Engineer: The target is a JAB domain-containing protein from a Candidatus Lokiarchaeota archaeon, possibly just one domain of it: MEVFLILKFEKDIILFLPNSILKQMEDCVESAYPNEACGLAFGKREQINNPKEKNDFLYYFNIERFNCIDSDKKSPIAFLIENVEKLNQIYHEAHQKFNMKLVSIFHSHPSGNYPSGVDRENMERLQNSGLKLFQFIIWTIMDAENKDVKGFIFLNNEINQVEVKIKNSK

The starting design is an 86-residue minibinder: MTDQEDFQMYILAQGIKEYILKDRTDLGDKEKKKLIDKVVDKLLKEPEKYYPVLLEIEEKFEKKGKKATLKDKAKKMTEVIEKEDQ

Structure prediction before any mutation:
Amino acid sequence: MEVFLILKFEKDIILFLPNSILKQMEDCVESAYPNEACGLAFGKREQINNPKEKNDFLYYFNIERFNCIDSDKKSPIAFLIENVEKLNQIYHEAHQKFNMKLVSIFHSHPSGNYPSGVDRENMERLQNSGLKLFQFIIWTIMDAENKDVKGFIFLNNEINQVEVKIKNSK
Amino acid sequence: MTDQEDFQMYILAQGIKEYILKDRTDLGDKEKKKLIDKVVDKLLKEPEKYYPVLLEIEEKFEKKGKKATLKDKAKKMTEVIEKEDQ
Repeated sequence: MEVFLILKFEKDIILFLPNSILKQMEDCVESAYPNEACGLAFGKREQINNPKEKNDFLYYFNIERFNCIDSDKKSPIAFLIENVEKLNQIYHEAHQKFNMKLVSIFHSHPSGNYPSGVDRENMERLQNSGLKLFQFIIWTIMDAENKDVKGFIFLNNEINQVEVKIKNSK
Repeated sequence: MTDQEDFQMYILAQGIKEYILKDRTDLGDKEKKKLIDKVVDKLLKEPEKYYPVLLEIEEKFEKKGKKATLKDKAKKMTEVIEKEDQ
């Protein structure tokens, strides 16, 4: 179980995205284009003492596994309805086999990488839900044209951009 | 509720949206949006209340020798929540 004592500021959050997983996200987006791609990212969350500020914390969201939600459909919602067994299998494998938590919900826009009005509605609804799984989820959004990725977290009834660091694997 | 149960409720919420959008041809667009907001908000705000209802829906299909589809669950759960509005 991951425990965050107090998460107050988006500036204390860093999402670590391995370059190999960024490549999987790019492939997912290209496979879905011109439709929006959708995926789930799993890994671990950590609370770390801030080495530059005493009595302060950094919150590391480490992506370790990514699953593209493969779809022949024009809408992520339609895909979810048709592939519920696949989604349950993906989540079960990450949780039971790899002991990973859901860290990020991923999708793409045909152009741009900022949340839409529909994205904000989804973020707000999950933030205000009784589903504890979604309390500390980073939403990753990729611009399908240039493959730039940004991360967002819904905190204090606001969308906040967080730092995304690409990790080079050796 | 476990993380797996939370995930199942999230998936059900998406199924409810799709069911209302595609299958409730008795409703106009404004009415569909109002119903989606009502049903999904109730489901997600009180998941501990509605998870047992989901299990009851699944059990009824199993007694008939069937596995409930997401569409089946979405339809039945929507009906339950619509009825609570009295």

How does it sit?

Analyst: All structures and binding effects here are computed, not measured, and may be mistaken. The binder's first helix lays Phe7, Tyr10 and Ile11 on a largely hydrophobic target surface, while its second forms salt bridges with target Glu121 and Arg125. Each candidate is compared with the reference, the best design so far.

Engineer: Tag Phe7→Met + Glu18→Gln as better, worse or a tie.

Analyst: Far worse, by prediction. In the reference, Phe7 rests against target Leu40, Leu87, Tyr91 and Leu133, and Glu18 against Ala78 and Ile81. The candidate has no reliable placement. Flexible methionine may replace the ring poorly, but neither change is isolated.

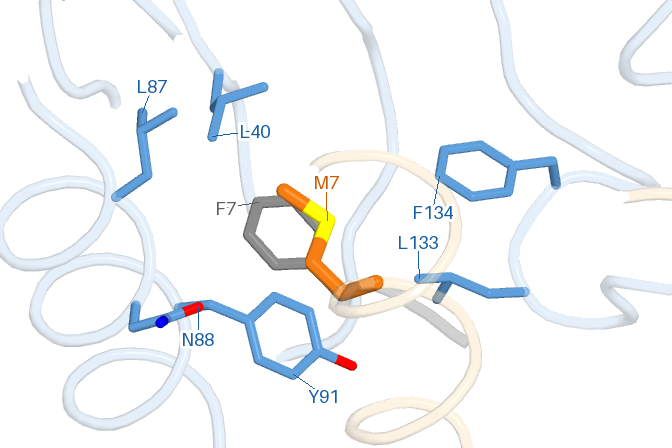
Phe7→Met on the reference pose near Leu40, Leu87 and Tyr91, with the old side chain gray, the new orange and target residues blue. In every panel, a dashed line is a polar contact in that particular model; a bond that most other predictions lack is treated as absent in the text.

Engineer: A basic question: what does Asp3→Met + Phe7→His do to affinity?

Analyst: Reduces it, in the prediction. Asp3's salt bridge to target Lys101 goes, and the binder settles differently, with both new side chains against target Phe9 and Phe136. Polar histidine may suit the original hydrophobic patch less well.

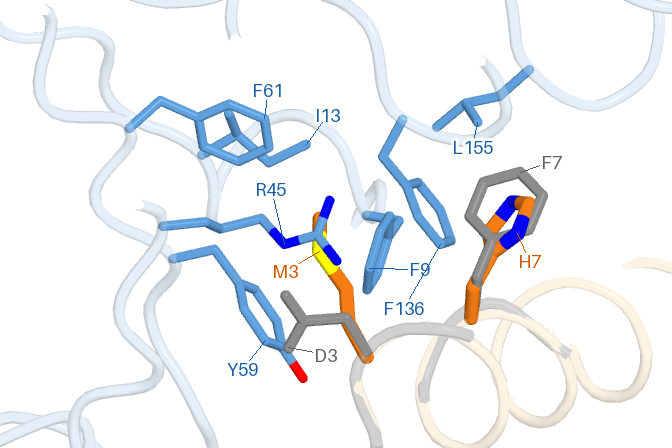
Asp3→Met + Phe7→His, binders overlaid, near target Phe9, Ile13 and Phe136.

Engineer: True or false: Phe7→Ala + Gln14→Leu would outperform the reference.

Analyst: False, it is expected to underperform. Of phenylalanine's partners, little Ala7 keeps only target Tyr91, probably leaving a gap. Binder position 14 trades target Leu80 for Ile77, and binder Gln4 and Leu70 lose contacts too.

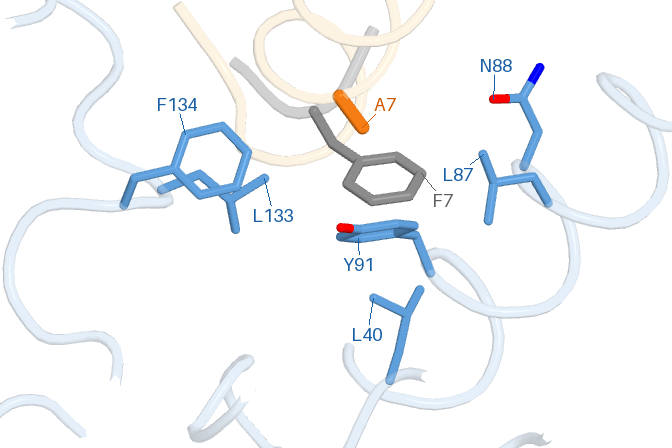
Phe7→Ala near target Leu40, Leu87, Tyr91 and Leu133.

Engineer: What does Asp3→Leu + Leu44→Ile do to affinity?

Analyst: Lowers it sharply, as modelled, with no dependable pose. Leu44, on the binder's second helix, normally lies against target Arg125 and Leu131 and makes a backbone hydrogen bond with Gly130. Isoleucine branches closer to the backbone and might disturb that fit, though Asp3's charge disappears as well.

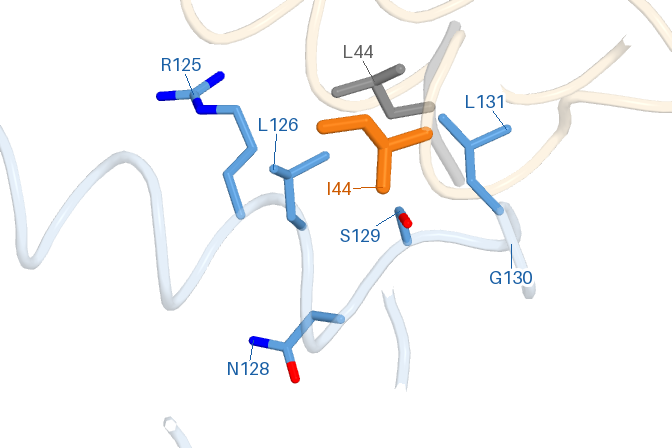
Leu44→Ile on the reference pose near target Arg125, Gly130 and Leu131.

Engineer: Better, worse or tie for Phe7→Met + Gly15→Asp?

Analyst: Predicted to be much worse, with no trustworthy placement. Besides removing the ring, this puts a charge where binder Gly15 grazes hydrophobic target Ile81. Either could contribute.

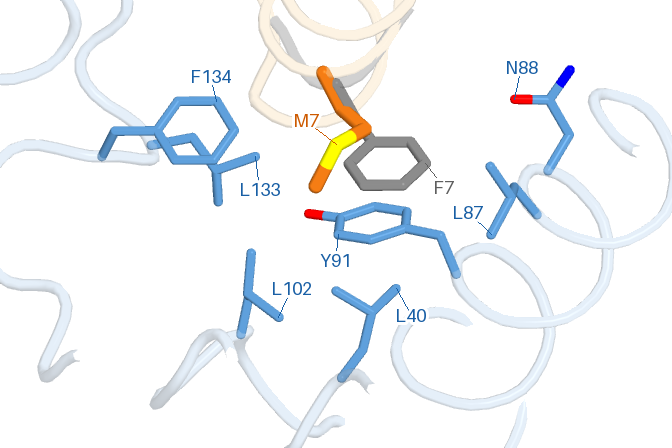
Phe7→Met on the reference pose near target Leu87, Tyr91 and Leu102.

Engineer: How does Asp6→Val + Leu44→Ile affect affinity?

Analyst: It greatly reduces predicted affinity, and the docking is unresolved. Asp6 ordinarily touches target Leu131 and Leu133 and hydrogen-bonds to the backbone of Lys132 and Leu133. Valine's side chain cannot make those bonds, although Ile44 is also a suspect.

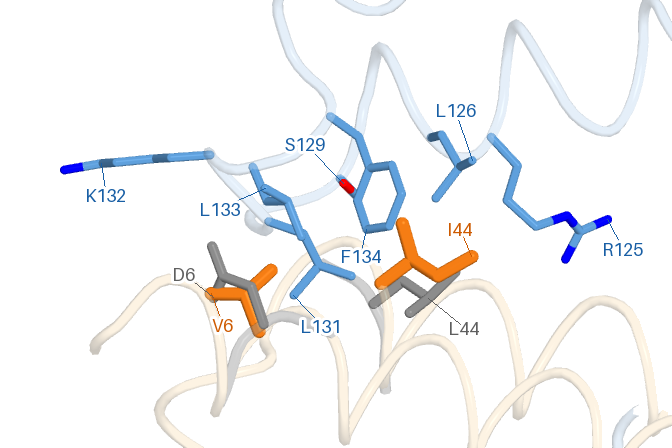
Asp6→Val + Leu44→Ile on the reference pose near target Leu131, Lys132 and Leu133.

Engineer: True or false: Asp3→Asn + Glu18→Tyr would beat the reference.

Analyst: True, it is predicted to bind better, and it becomes the reference. Asn3 gives up the salt bridge to target Lys101 but stays on Leu133. Tyr18 keeps target Ala78 and Ile81 and adds Ile77. A ring plausibly suits that nonpolar loop better than a carboxylate, but the credit belongs to the pair.

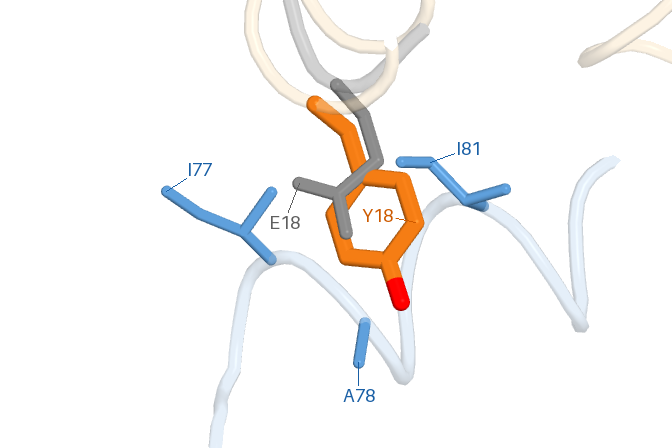
Glu18→Tyr near target Ile77, Ala78 and Ile81.

Engineer: What does Ile11→Leu + Tyr18→Leu do to affinity?

Analyst: Nothing meaningful; computed affinity holds steady, so the reference stays. Leu11 still meets target Leu87, and Leu18 covers the same loop residues as tyrosine. That suggests nonpolar bulk at binder position 18 can serve without a ring.

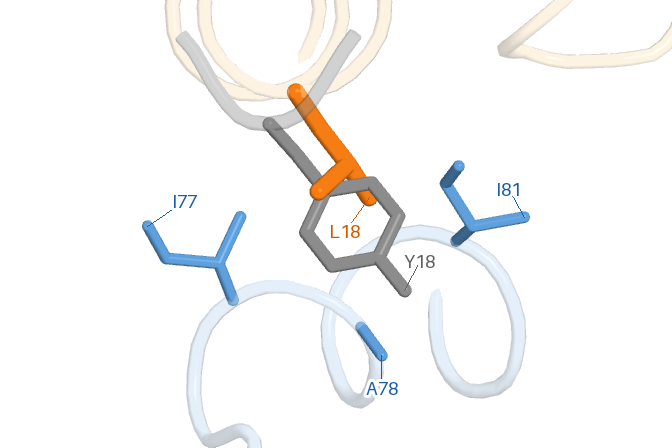
Tyr18→Leu near target Ile77, Ala78 and Ile81.

Engineer: Which tag fits Phe7→Tyr + Lys67→Glu?

Analyst: Worse by a wide predicted margin, with no credible pose. Tyrosine would bring a hydroxyl among the target's leucines, while binder loop residue 67 would swap a salt bridge with target Glu85 for possible repulsion. The effects cannot be separated.

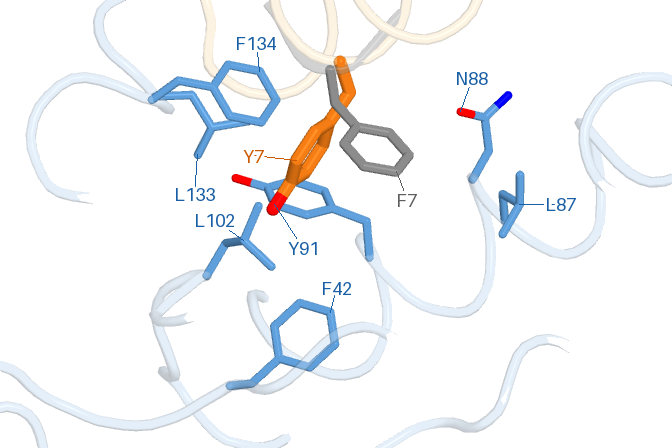
Phe7→Tyr on the reference pose near target Leu87, Tyr91 and Leu102.

Engineer: In simple terms, what does Tyr10→Trp do to affinity?

Analyst: Raises it, by prediction, and Trp10 carries forward. Tyrosine touches target Ile105, Leu126 and Phe134; tryptophan keeps Leu126 and Phe134 without adding partners. The contacts don't explain the gain, though a broader ring may cover that hydrophobic surface more fully.

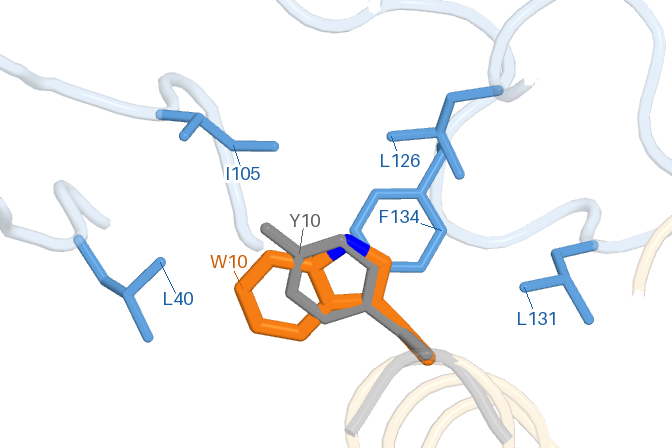
Tyr10→Trp near target Ile105, Leu126 and Phe134.

Engineer: True or false: Asp6→Glu + Ile11→Val would outdo the reference.

Analyst: True in the prediction, so both join the reference. Longer Glu6 preserves the hydrogen bonds to the target backbone and also leans on Lys132. Val11 keeps target Val84 and Leu87 and adds Asn88. Binder Phe7 now reaches target Leu102, Trp10 reaches Phe79 and Leu21 reaches Leu80, although Tyr18 leaves Ile77. Together, the changes may seat the helix more snugly.

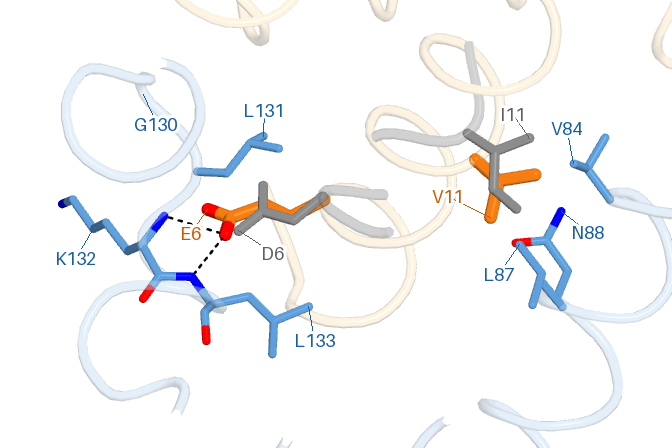
Asp6→Glu + Ile11→Val near target Val84, Asn88, Lys132 and Leu133.

Engineer: What happens to affinity with Gly15→Gln?

Analyst: Nothing much, as computed, and glycine stays. Either residue only brushes target Val84, so glutamine seems to add little. Binder Trp10 loses target Phe79 without an evident net cost.

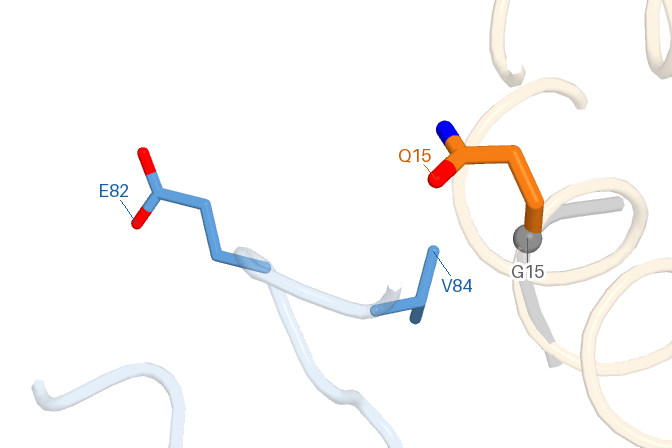
Gly15→Gln near target Glu82 and Val84.

Engineer: Tag Gln14→Lys: better, worse or tie?

Analyst: Much worse, according to the prediction. Gln14 only skims target Phe79 and Val84. With lysine, the binder adopts another pose, forming salt bridges to target Asp12 and Asp56. Perhaps a positive charge is unwelcome beside the original nonpolar surface.

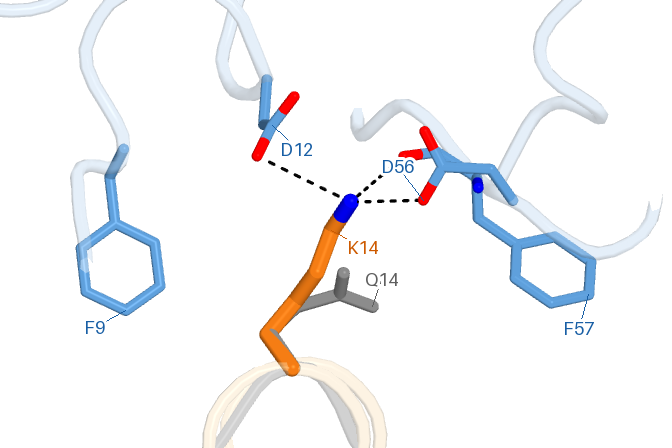
Gln14→Lys, binders overlaid, near target Phe9, Asp12 and Asp56.

Engineer: And what does Gln4→Lys + Phe7→Leu do to affinity?

Analyst: Reduces it greatly, as modelled. Gln4 rests on target Tyr91, whereas Lys4 finds no lasting partner. Leu7 keeps Tyr91 but misses target Leu40 and Leu102, suggesting too short a reach. Binder Trp10, Val11 and Tyr18 also shed contacts, and gains at Asn3 and Leu70 apparently don't compensate.

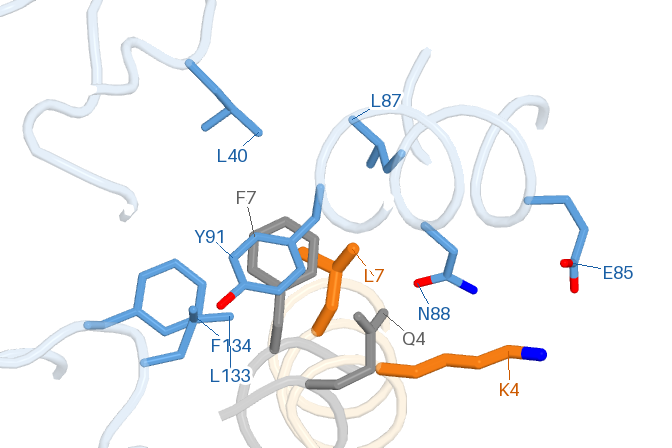
Gln4→Lys + Phe7→Leu near target Leu40, Leu87 and Tyr91.

Engineer: True or false: Phe7→His + Lys33→Gln would outperform the reference.

Analyst: False, it is expected to fall far short, and no convincing pose emerges. Histidine makes the hydrophobic contact more polar, and neutral glutamine cannot keep Lys33's salt bridge to target Glu121. Both may matter.

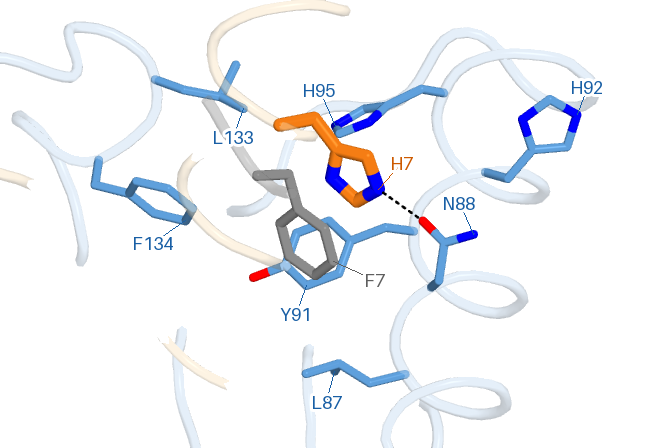
Phe7→His near target Leu87, Tyr91 and Leu133.

Engineer: What does Val11→His do to affinity?

Analyst: Lowers it steeply, by prediction. Valine nestles against target Val84, Leu87 and Asn88; histidine keeps only Leu87. The binder shifts, losing Phe7's contact with target Leu102 and Leu70's hydrogen bond to target Glu85. Since isoleucine and leucine are accommodated here, the ring's shape or polarity is the likely problem.

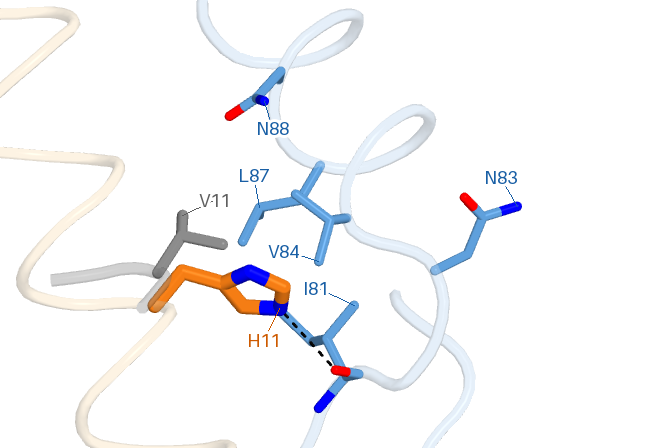
Val11→His near target Val84, Leu87 and Asn88.

Engineer: Better, worse or tie for Asp37→Gln + Asp41→Tyr?

Analyst: Far worse, as computed, with no placement to rely on. Both binder aspartates form salt bridges with target Arg125, and both replacements are neutral. That charge pairing probably helps hold the second helix in place, although tyrosine's bulk could also interfere.

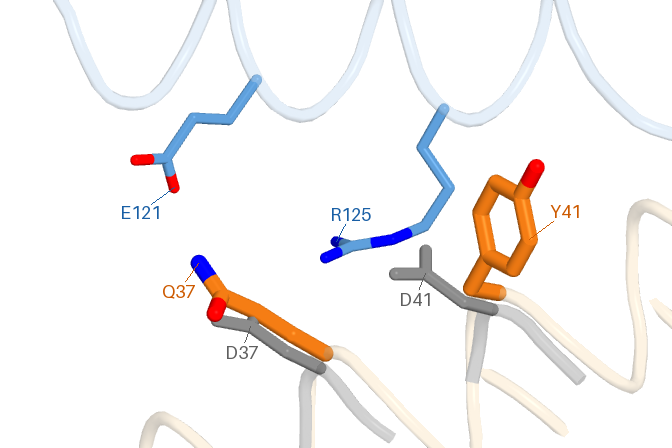
Asp37→Gln + Asp41→Tyr on the reference pose near target Glu121 and Arg125.

Engineer: What effect does Lys17→Tyr + Leu70→Asn have on affinity?

Analyst: It leaves predicted affinity about the same, and the reference stands. Tyr17 keeps the hydrogen bond to target Asn122 and replaces a like-charge encounter with Arg125 by another hydrogen bond. Asn70, on the binder's fourth helix, keeps target Val84 but loses Glu85. A gain and a loss may cancel.

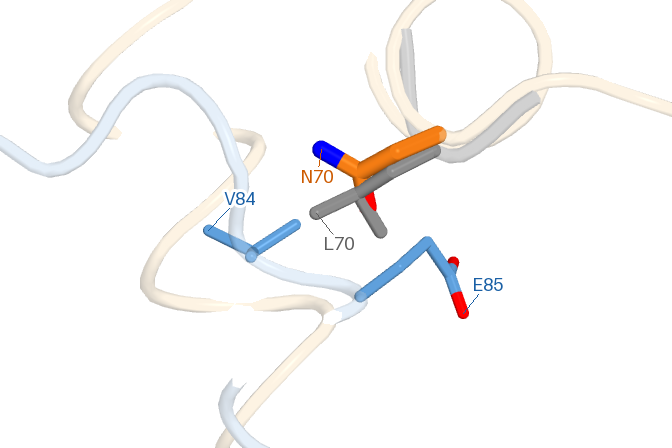
Leu70→Asn near target Val84 and Glu85.

Engineer: Which design comes out best overall?

Analyst: The one carrying Asp3→Asn + Asp6→Glu + Tyr10→Trp + Ile11→Val + Glu18→Tyr. It is predicted to bind far better than the start, with a confidently modelled interface: MTNQEEFQMWVLAQGIKYYILKDRTDLGDKEKKKLIDKVVDKLLKEPEKYYPVLLEIEEKFEKKGKKATLKDKAKKMTEVIEKEDQ

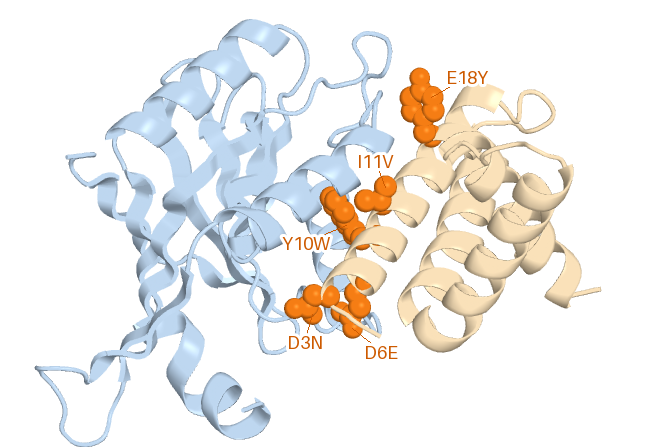
The final complex, target pale blue and binder pale orange, with side chains that differ from the start as orange spheres.

Engineer: So what does this target want from a binder?

Analyst: The predictions favor a hydrophobic center on the first helix: Phe7 against target Leu40, Leu87, Tyr91, Leu102 and Leu133, broad Trp10 against Phe79, Leu126 and Phe134, and a compact aliphatic residue at 11. Every candidate replacing Phe7 fares worse, though each carries another change too.

Around that center, they favor an acid at binder position 6 to hydrogen-bond with the target backbone, and tyrosine or leucine at 18; Tyr18 ends up against target Asp72, Leu80 and Glu82. On the second helix, they support keeping Asp37 and Asp41 for target Arg125 and, more tentatively, Lys33 for Glu121 and Leu44 for Leu131. The clearest things to avoid are histidine at binder position 11 and lysine at 14, each of which alone displaces the binder and greatly weakens predicted binding.